A nanobody on the helices and loops of an SLH domain-containing protein

The surface this nanobody covers is a patch of helices and neighboring loops on an SLH domain-containing protein from a Caldisericales bacterium. It mixes greasy leucine, isoleucine and tyrosine side chains with polar and charged ones. Every structure here is a computer model, and every verdict on binding is a prediction from that model rather than a measurement.

The target: MTYLEAAKAKLNYPLTDNAFTLALTDRGLTASADYSNCSAFQLAYADTIMTLIHSPNVSEGGYSISMSERDNLLKLAQGIYEANGASSPMPKPTAKFVQRW

The starting nanobody: EVQLVESGGGLVQPGGSLRLSCAASGRTFSIGSMAWFRQAPGQEREFVAGILLNYDFDLYADSVRGRFTNSRDNSKNTLYLQMNSLRAEDTAVYYCAASRSDSFRGLRRPGAMDYWGQGTLVTVSS

Folding the sequences together gives this model.
């Protein structure tokens, strides 16, 4: 099983393969390499969660994410970051959305 | 290959508490997630609470949030469900389930579970 296949299976939401691959590459992983549940992968997976919950277009193809589900996904990502050293650089919201929380 | 055994069900008054246990045995190292489901007569199995073991992440159905709490003893491969402030509508057979996957979406789906316990009856009645 590759890192790409593992990330897709664990999240199981309709992000593009490029979105998963970018998250893996940003954490220093090769998407086609053999999967290991290392710290880099857990951080990349949390990054894909953050990409998902900030995406406006997850309802395409009939998918929608309730506010409750979005909150649970956020908590999962936050727990993963905390367990793996919380200070990793993360994509930030655009400058027009600067919410202090 | 994996066996799940529930215990702790019984009769309790409204407002009371119960603690359910689910002991896992066999090839337990392969388990990525565990969950509690419940089924009232004439109803489908309903997700109650679950855990993604690799992330120590608990998830609850909205109907039980704030009243029910997961916990676990990893040395005993046992998942607990503390049920407080019980109501008549909590009456059901409670099932422990486990999956080899740690999928976030799969945790709430009975069809995603690889192993099931036999169930333990909880009756909330005055």
């Amino acid at each position: 099983m590759t890192y790409l296949e593992a990330a897709k299976a664990k999240l199981n939401y309709p992000l593009t393969d490029n979105a998963f691959t970018l998250a893996l590459t940003d954490r220093g992983l090769t998407a086609s390499a053999d999967y290991s549940n290392c710290s880099a992968f857990q951080l990349a997976y949390a990054d894909t969660i953050m990409t998902l919950i900030h995406s406006p277009n997850v309802s395409e193809g009939g998918y929608s994410i309730s506010m409750s589900e979005r909150d649970n996904l956020l908590k999962l990502a936050q727990g993963i970051y905390e367990a793996n050293g919380a200070s990793s650089p993360m994509p930030k919201p655009t400058a027009k959305f600067v919410q202090r929380w | 290959e994996v066996q799940l055994v529930e215990s702790g069900g019984g009769l309790v008054q409204p407002g009371g508490s119960l603690r359910l246990s689910c002991a896992a045995s066999g090839r337990t190292f392969s388990i990525g997630s565990m969950a509690w489901f419940r089924q009232a007569p004439g109803q489908e199995r309903e997700f109650v609470a679950g855990i993604l073991l690799n992330y120590d992440f608990d998830l609850y159905a909205d109907s039980v949030r704030g009243r029910f709490t997961n916990s676990r003893d990893n040395s005993k491969n046992t998942l607990y469900l503390q049920m407080n402030s019980l109501r008549a509508e909590d009456t059901a057979v409670y099932y422990c389930a486990a999956s080899r996957s740690d999928s976030f979406r799969g945790l709430r789906r009975p069809g995603a579970m690889d192993y099931w316990g036999q169930g333990t009856l909880v009756t909330v009645s005055s």

Residues are numbered sequentially along each chain, with no antibody numbering scheme, and mutations are always in the binder. At the start, the binder's CDR2 loop lays L52, Y55, F57 and L59 against the helical surface around target N72 and L76, while CDR3 reaches target K10, N12 and E69. Each mutant is built on the working design, the best one so far, and compared with it.

With L52K, D102G, F104I and R109Y, the interface is predicted to become weaker. In the starting design, L52 rests on target L76 and D102 forms a salt bridge with target K10. F104 hydrogen bonds to K10, backbone to backbone, and packs against target E69, N72 and L73, while R109 only grazes target N12. The mutant has no reliable pose, so its contacts are unknown. Putting a charge beside a leucine, removing an acid and shrinking a ring could each contribute.

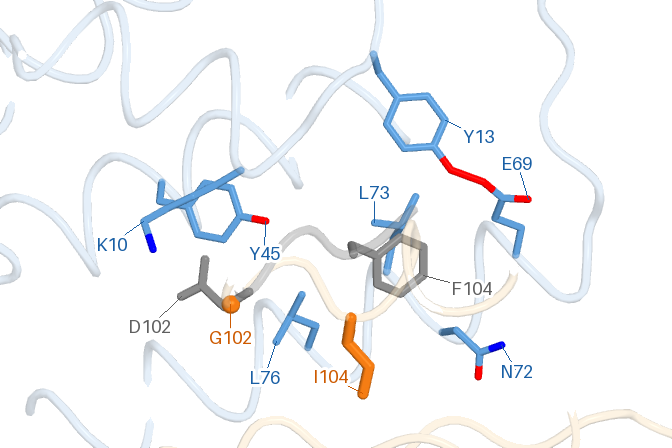
F104I and D102G laid onto the earlier pose near target K10, N72 and L73, with old side chains in gray, new ones in orange and target residues in blue. Throughout, dashed lines are the polar contacts of just the one model drawn; the text counts only contacts that most of the models share.

For F104A with R105W, predicted affinity is compromised. R105 normally hydrogen bonds to the backbone of target N12 and lies against target Y13 and Y63. Tryptophan is unlikely to match that flexible reach, and alanine leaves most of the phenylalanine's space empty. The model cannot place this mutant with confidence, and either mutation could be responsible.

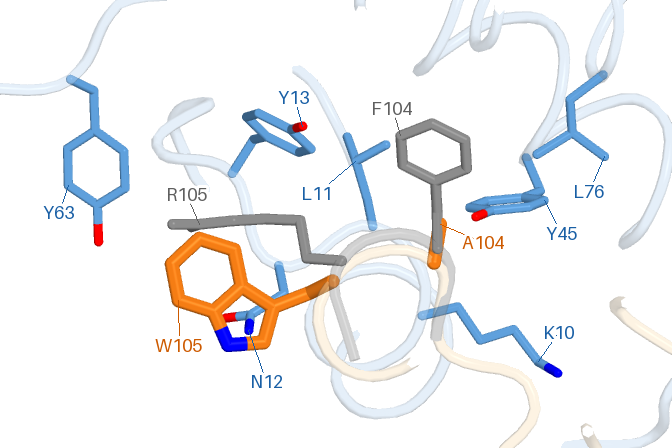
R105W and F104A laid onto the earlier pose, with target K10, N12, Y13 and Y63.

Under L52I and F104N, predicted binding is impaired. No convincing pose emerges. Isoleucine keeps position 52 greasy but branches closer to the backbone, which may alter its fit on target L76. Asparagine looks like the bigger disruption, offering a small polar amide where a ring lay against target L73.

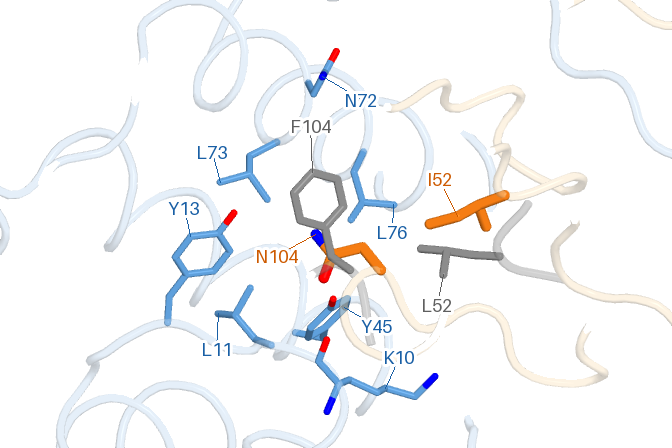
F104N and L52I, with target K10, N72, L73 and L76.

The mutant carrying F29S and S101G is probably indistinguishable from the working design in predicted binding. Neither position, one in CDR1 and one in CDR3, touches the target consistently before or after. Binder D102 stops packing against target K10, at no evident net cost. These mutations are not kept.

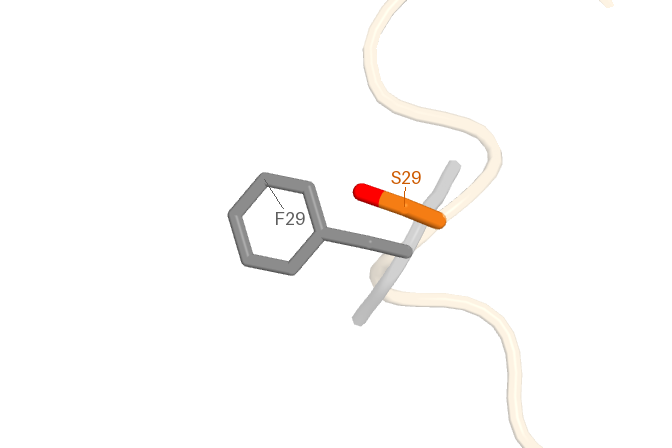
F29S, with no target residue near enough to draw.

Carrying Y55R and R108K, the binder is expected to hold the target more weakly. Y55 sits on target Y45, L76 and I80, a hydrophobic patch that would seem a poor home for arginine's charge. R108 forms a salt bridge with target E69, and lysine keeps the charge with a shorter reach. Without a dependable pose the two effects cannot be separated.

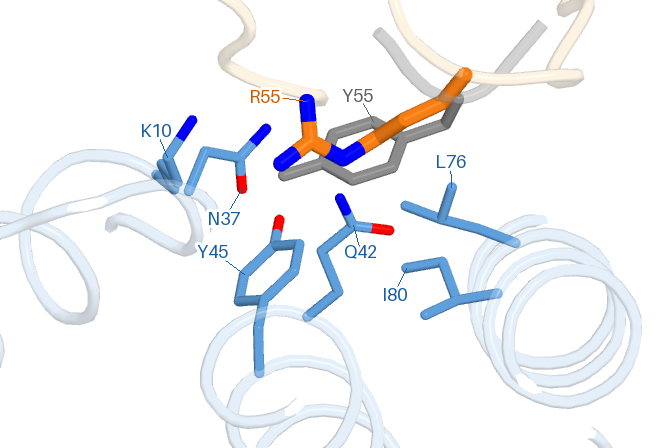
Y55R laid onto the earlier pose, with target Y45, L76 and I80.

With G32L and Y55F, the modeled interface becomes stronger. F55 covers the same target residues as the tyrosine did, Y45, L76 and I80, and position 32 in CDR1 has no steady contact as glycine or leucine. One plausible reading is that the patch prefers a ring with no hydroxyl to bury, though L32 could also help by restricting its loop. This mutant becomes the working design.

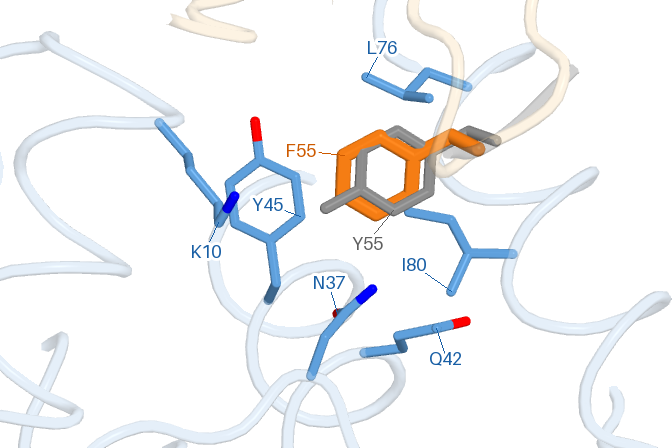
Y55F, with target Y45, L76 and I80.

For F55I, L59A, R108H and R109S together, predicted affinity falls sharply. The mutant finds no settled pose. Isoleucine is hydrophobic but lacks the broad face of F55, alanine shortens the side chain resting on target N72, and mostly neutral histidine is a poor stand-in for the arginine paired with target E69. R109 had only a glancing contact to lose.

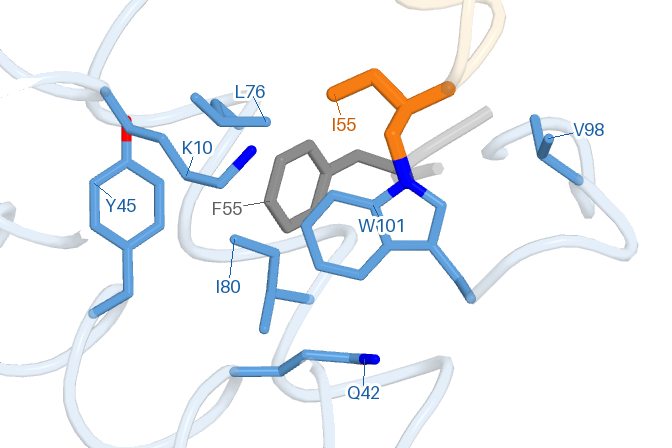
F55I, with target Y45, L76 and I80.

Under L52H, F57W, F104R and R105P, predicted binding is severely impaired. In the working design, L52 and F57 both lean on target L76, with F57 also against target K75. The mutations make the first more polar and the second bulkier, put a charge where F104 meets target L73, and remove the arginine that hydrogen bonds to target N12 and Y63. Any of these might explain why the model cannot position the binder confidently.

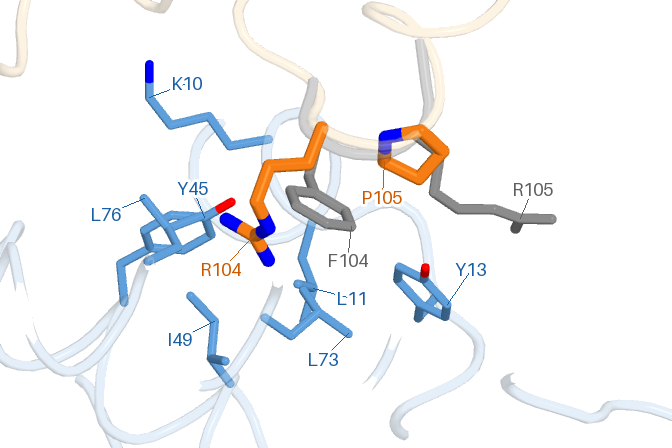
F104R and R105P laid onto the earlier pose, with target K10, Y13, L73 and L76.

The mutant with N54E and M113Y probably binds more tightly than the working design, according to the model. N54, in CDR2, only brushed target N37. The longer, negatively charged E54 forms a salt bridge with target K10, hydrogen bonds to target Y35, packs on N37 and makes a backbone hydrogen bond with target Q42. Binder F55 now also packs on K10 and Q42, while binder R108 loses its salt bridge to target E69. Position 113 stays off the interface, so the glutamate is the likelier source of the gain, although it is not tested alone. Both mutations join the working design.

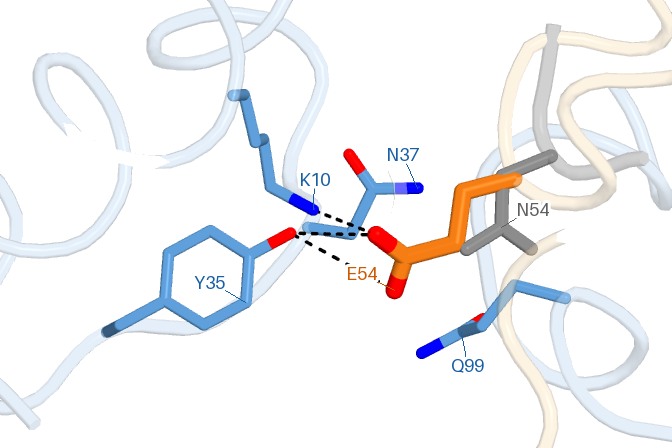
N54E, with target K10, Y35 and N37.

Carrying F29S, L32K, F55Y and G111S, the binder is predicted to interact far more weakly. No trustworthy pose is found. Positions 29 and 111 had no steady contacts, but F55Y returns a hydroxyl to the hydrophobic patch, and L32K puts a positive charge where leucine grazed target K10. Both are reasonable suspects.

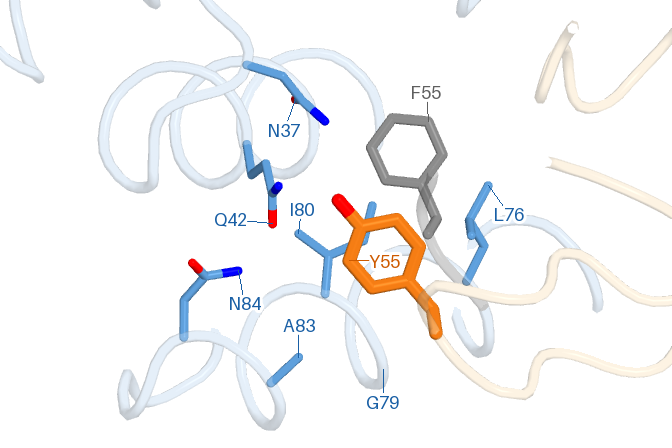
F55Y, with target Q42, L76 and I80.

With F29D and F55Y, the interface is expected to become much weaker. Here there is a pose to inspect. Y55 still packs on target Q42, L76 and I80 but loses target K10 and Y45. Binder E54 loses its salt bridge to K10, its hydrogen bond to target Y35 and its packing on target N37. Binder F57 regains target N72, and binder F104 and R108 regain target E69, evidently without making up the difference. Since position 29 touches nothing steadily, the likely story is that the hydroxyl shifts the ring and pulls its neighbor out of place, though an indirect effect of D29 remains possible.

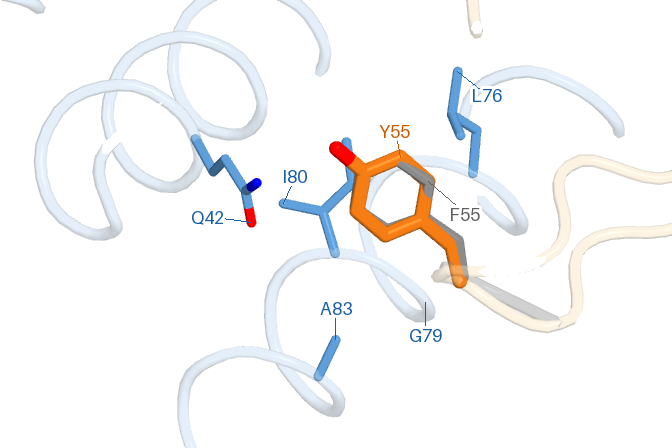
F55Y, with the old binder laid onto the new pose near target Q42, L76 and I80.

For I31M with L59F, predicted affinity is badly compromised. I31 has no regular contact with the target, and L59 rests on target N72. A rigid ring may be too large for that spot, or methionine may disturb CDR1, but the model offers no firm pose to decide between them.

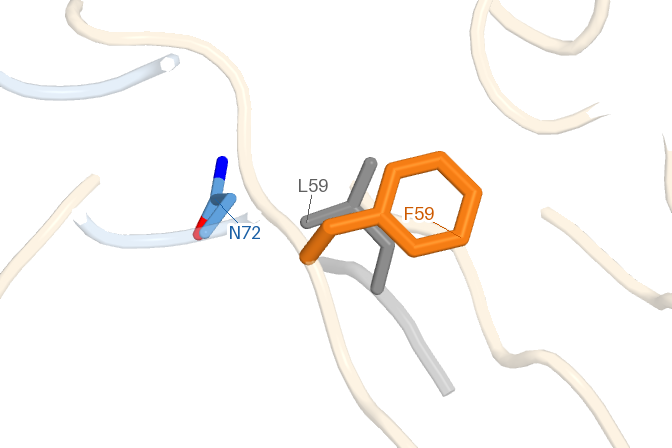
L59F, with target N72.

Under E54M, D102S, S103N and R105P, predicted binding is greatly impaired. This removes both acids that pair with target K10, along with the arginine that holds the backbone of target N12. Proline also constrains CDR3, and asparagine adds bulk where S103 skims the target from A9 to N12. The pose is uncertain, but the lost charge pairing is a plausible part of the cost.

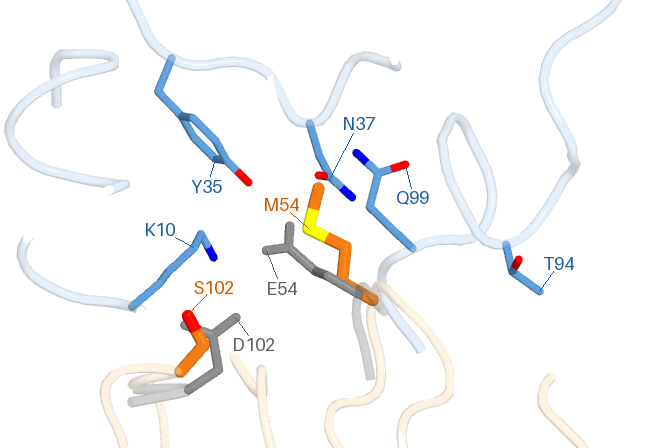
E54M and D102S laid onto the earlier pose, with target K10, Y35 and N37.

The mutant with F29W, F55L, F57S and D102E is predicted to bind far more loosely than the working design. It has no clear placement on the target. Leucine and serine replace the CDR2 rings that cover target L76 and its surroundings, which probably costs packing. Glutamate keeps the charge facing target K10 but changes its reach, and position 29 had no steady contact to give up.

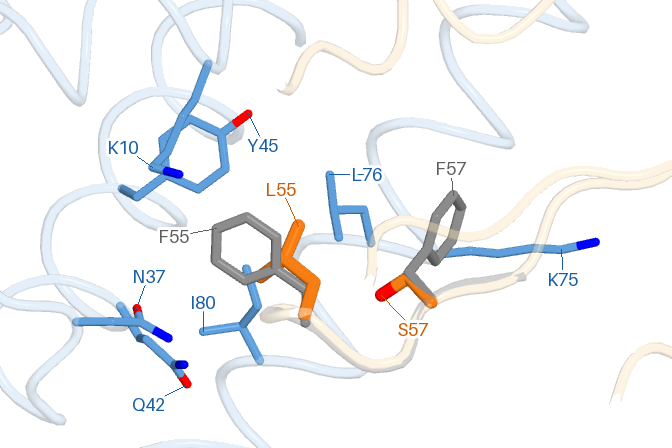
F55L and F57S laid onto the earlier pose, with target Y45, K75, L76 and I80.

Carrying F29S, S33T, D58N and R109L, the binder forms a stronger predicted interaction. None of these positions has a steady target contact before or after, so the contacts do not explain the gain. F29S has already appeared in a neutral mutant and a much weaker one, and cannot be credited by itself. All four mutations pass into the working design.

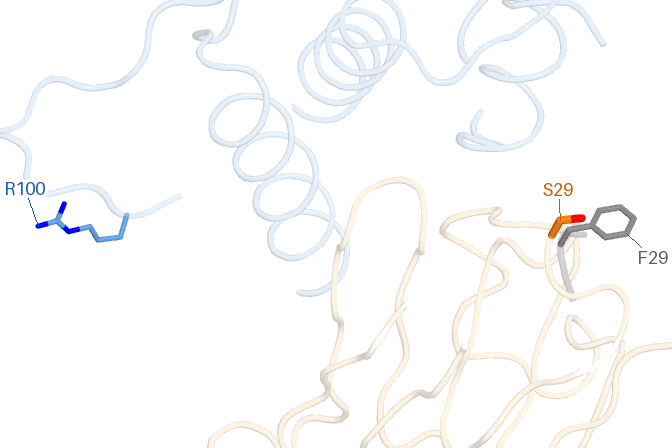
F29S, with target R100.

With L59S, D102Y, F104N and R108Q, the modeled interface becomes far weaker. R108 by now only brushes target N72, but the other positions have more to lose: L59 packs on N72, D102 pairs with target K10, and F104 lies on target N72, L73 and L76. The mutant yields no reliable pose, consistent with giving up packing and a salt bridge together.

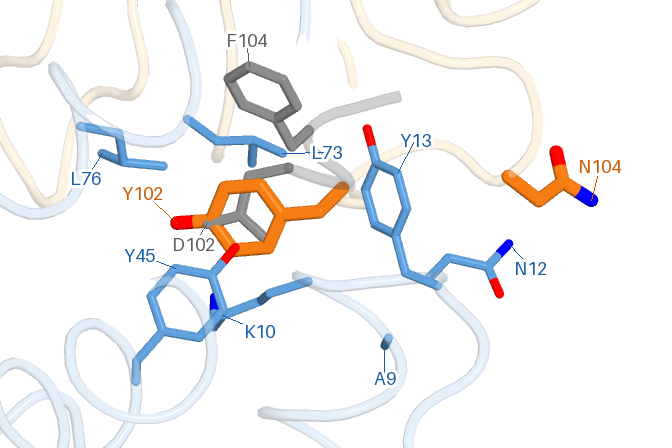
F104N and D102Y laid onto the earlier pose, with target K10, L73 and L76.

For S103Q with F104Q, predicted affinity drops steeply. Again the binder cannot be placed with confidence. Glutamine could in principle keep the backbone hydrogen bond from position 104 to target K10, but it is a poor substitute for a ring against leucines. At position 103 it may also crowd target A9, K10 and N12, which serine only skims.

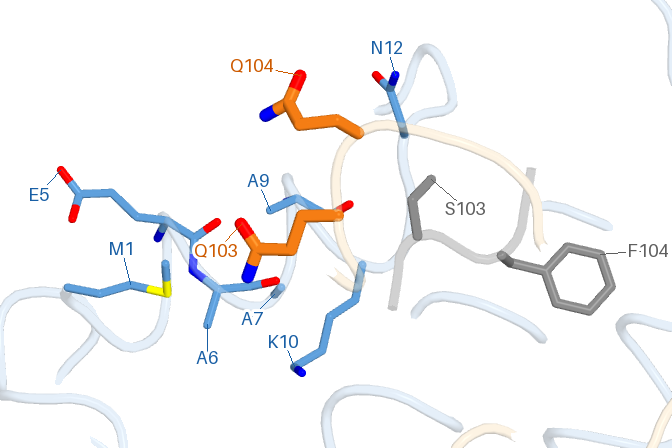
F104Q and S103Q, with target A9, K10 and N12.

The best design overall carries F29S, G32L, S33T, N54E, Y55F, D58N, R109L and M113Y. It is predicted to bind far better than the starting nanobody, with moderate confidence in the modeled interface.

Its sequence: EVQLVESGGGLVQPGGSLRLSCAASGRTSSILTMAWFRQAPGQEREFVAGILLEFDFNLYADSVRGRFTNSRDNSKNTLYLQMNSLRAEDTAVYYCAASRSDSFRGLRLPGAYDYWGQGTLVTVSS

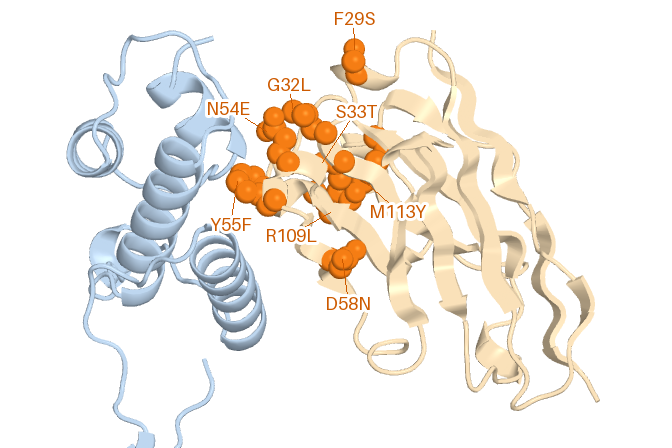
The whole final complex, with the target in pale blue, the binder in pale orange and side chains that differ from the start as orange spheres.

For this target, the predictions favor hydrophobic packing around its L76 and negative charge around its K10. Binder position 55 does best as phenylalanine, spread over target Y45, L76 and I80, with L52, F57 and L59 covering the nearby helix. Binder F104 supplies a ring against target L73 and L76 and a backbone hydrogen bond to K10. Glutamate at binder position 54 and aspartate at 102 pair with that lysine, and binder R105 holds the backbone of target N12. The salt bridge to target E69 appears dispensable.

The predictions argue against adding a hydroxyl or charge at binder position 55, trading the interface rings for smaller or polar side chains, resizing L59, removing the acids, or putting proline at 105. Every mutant that replaces F104 fares worse. Because mutations always come in groups, these preferences are inferred from recurring patterns, and none is established for a single residue alone.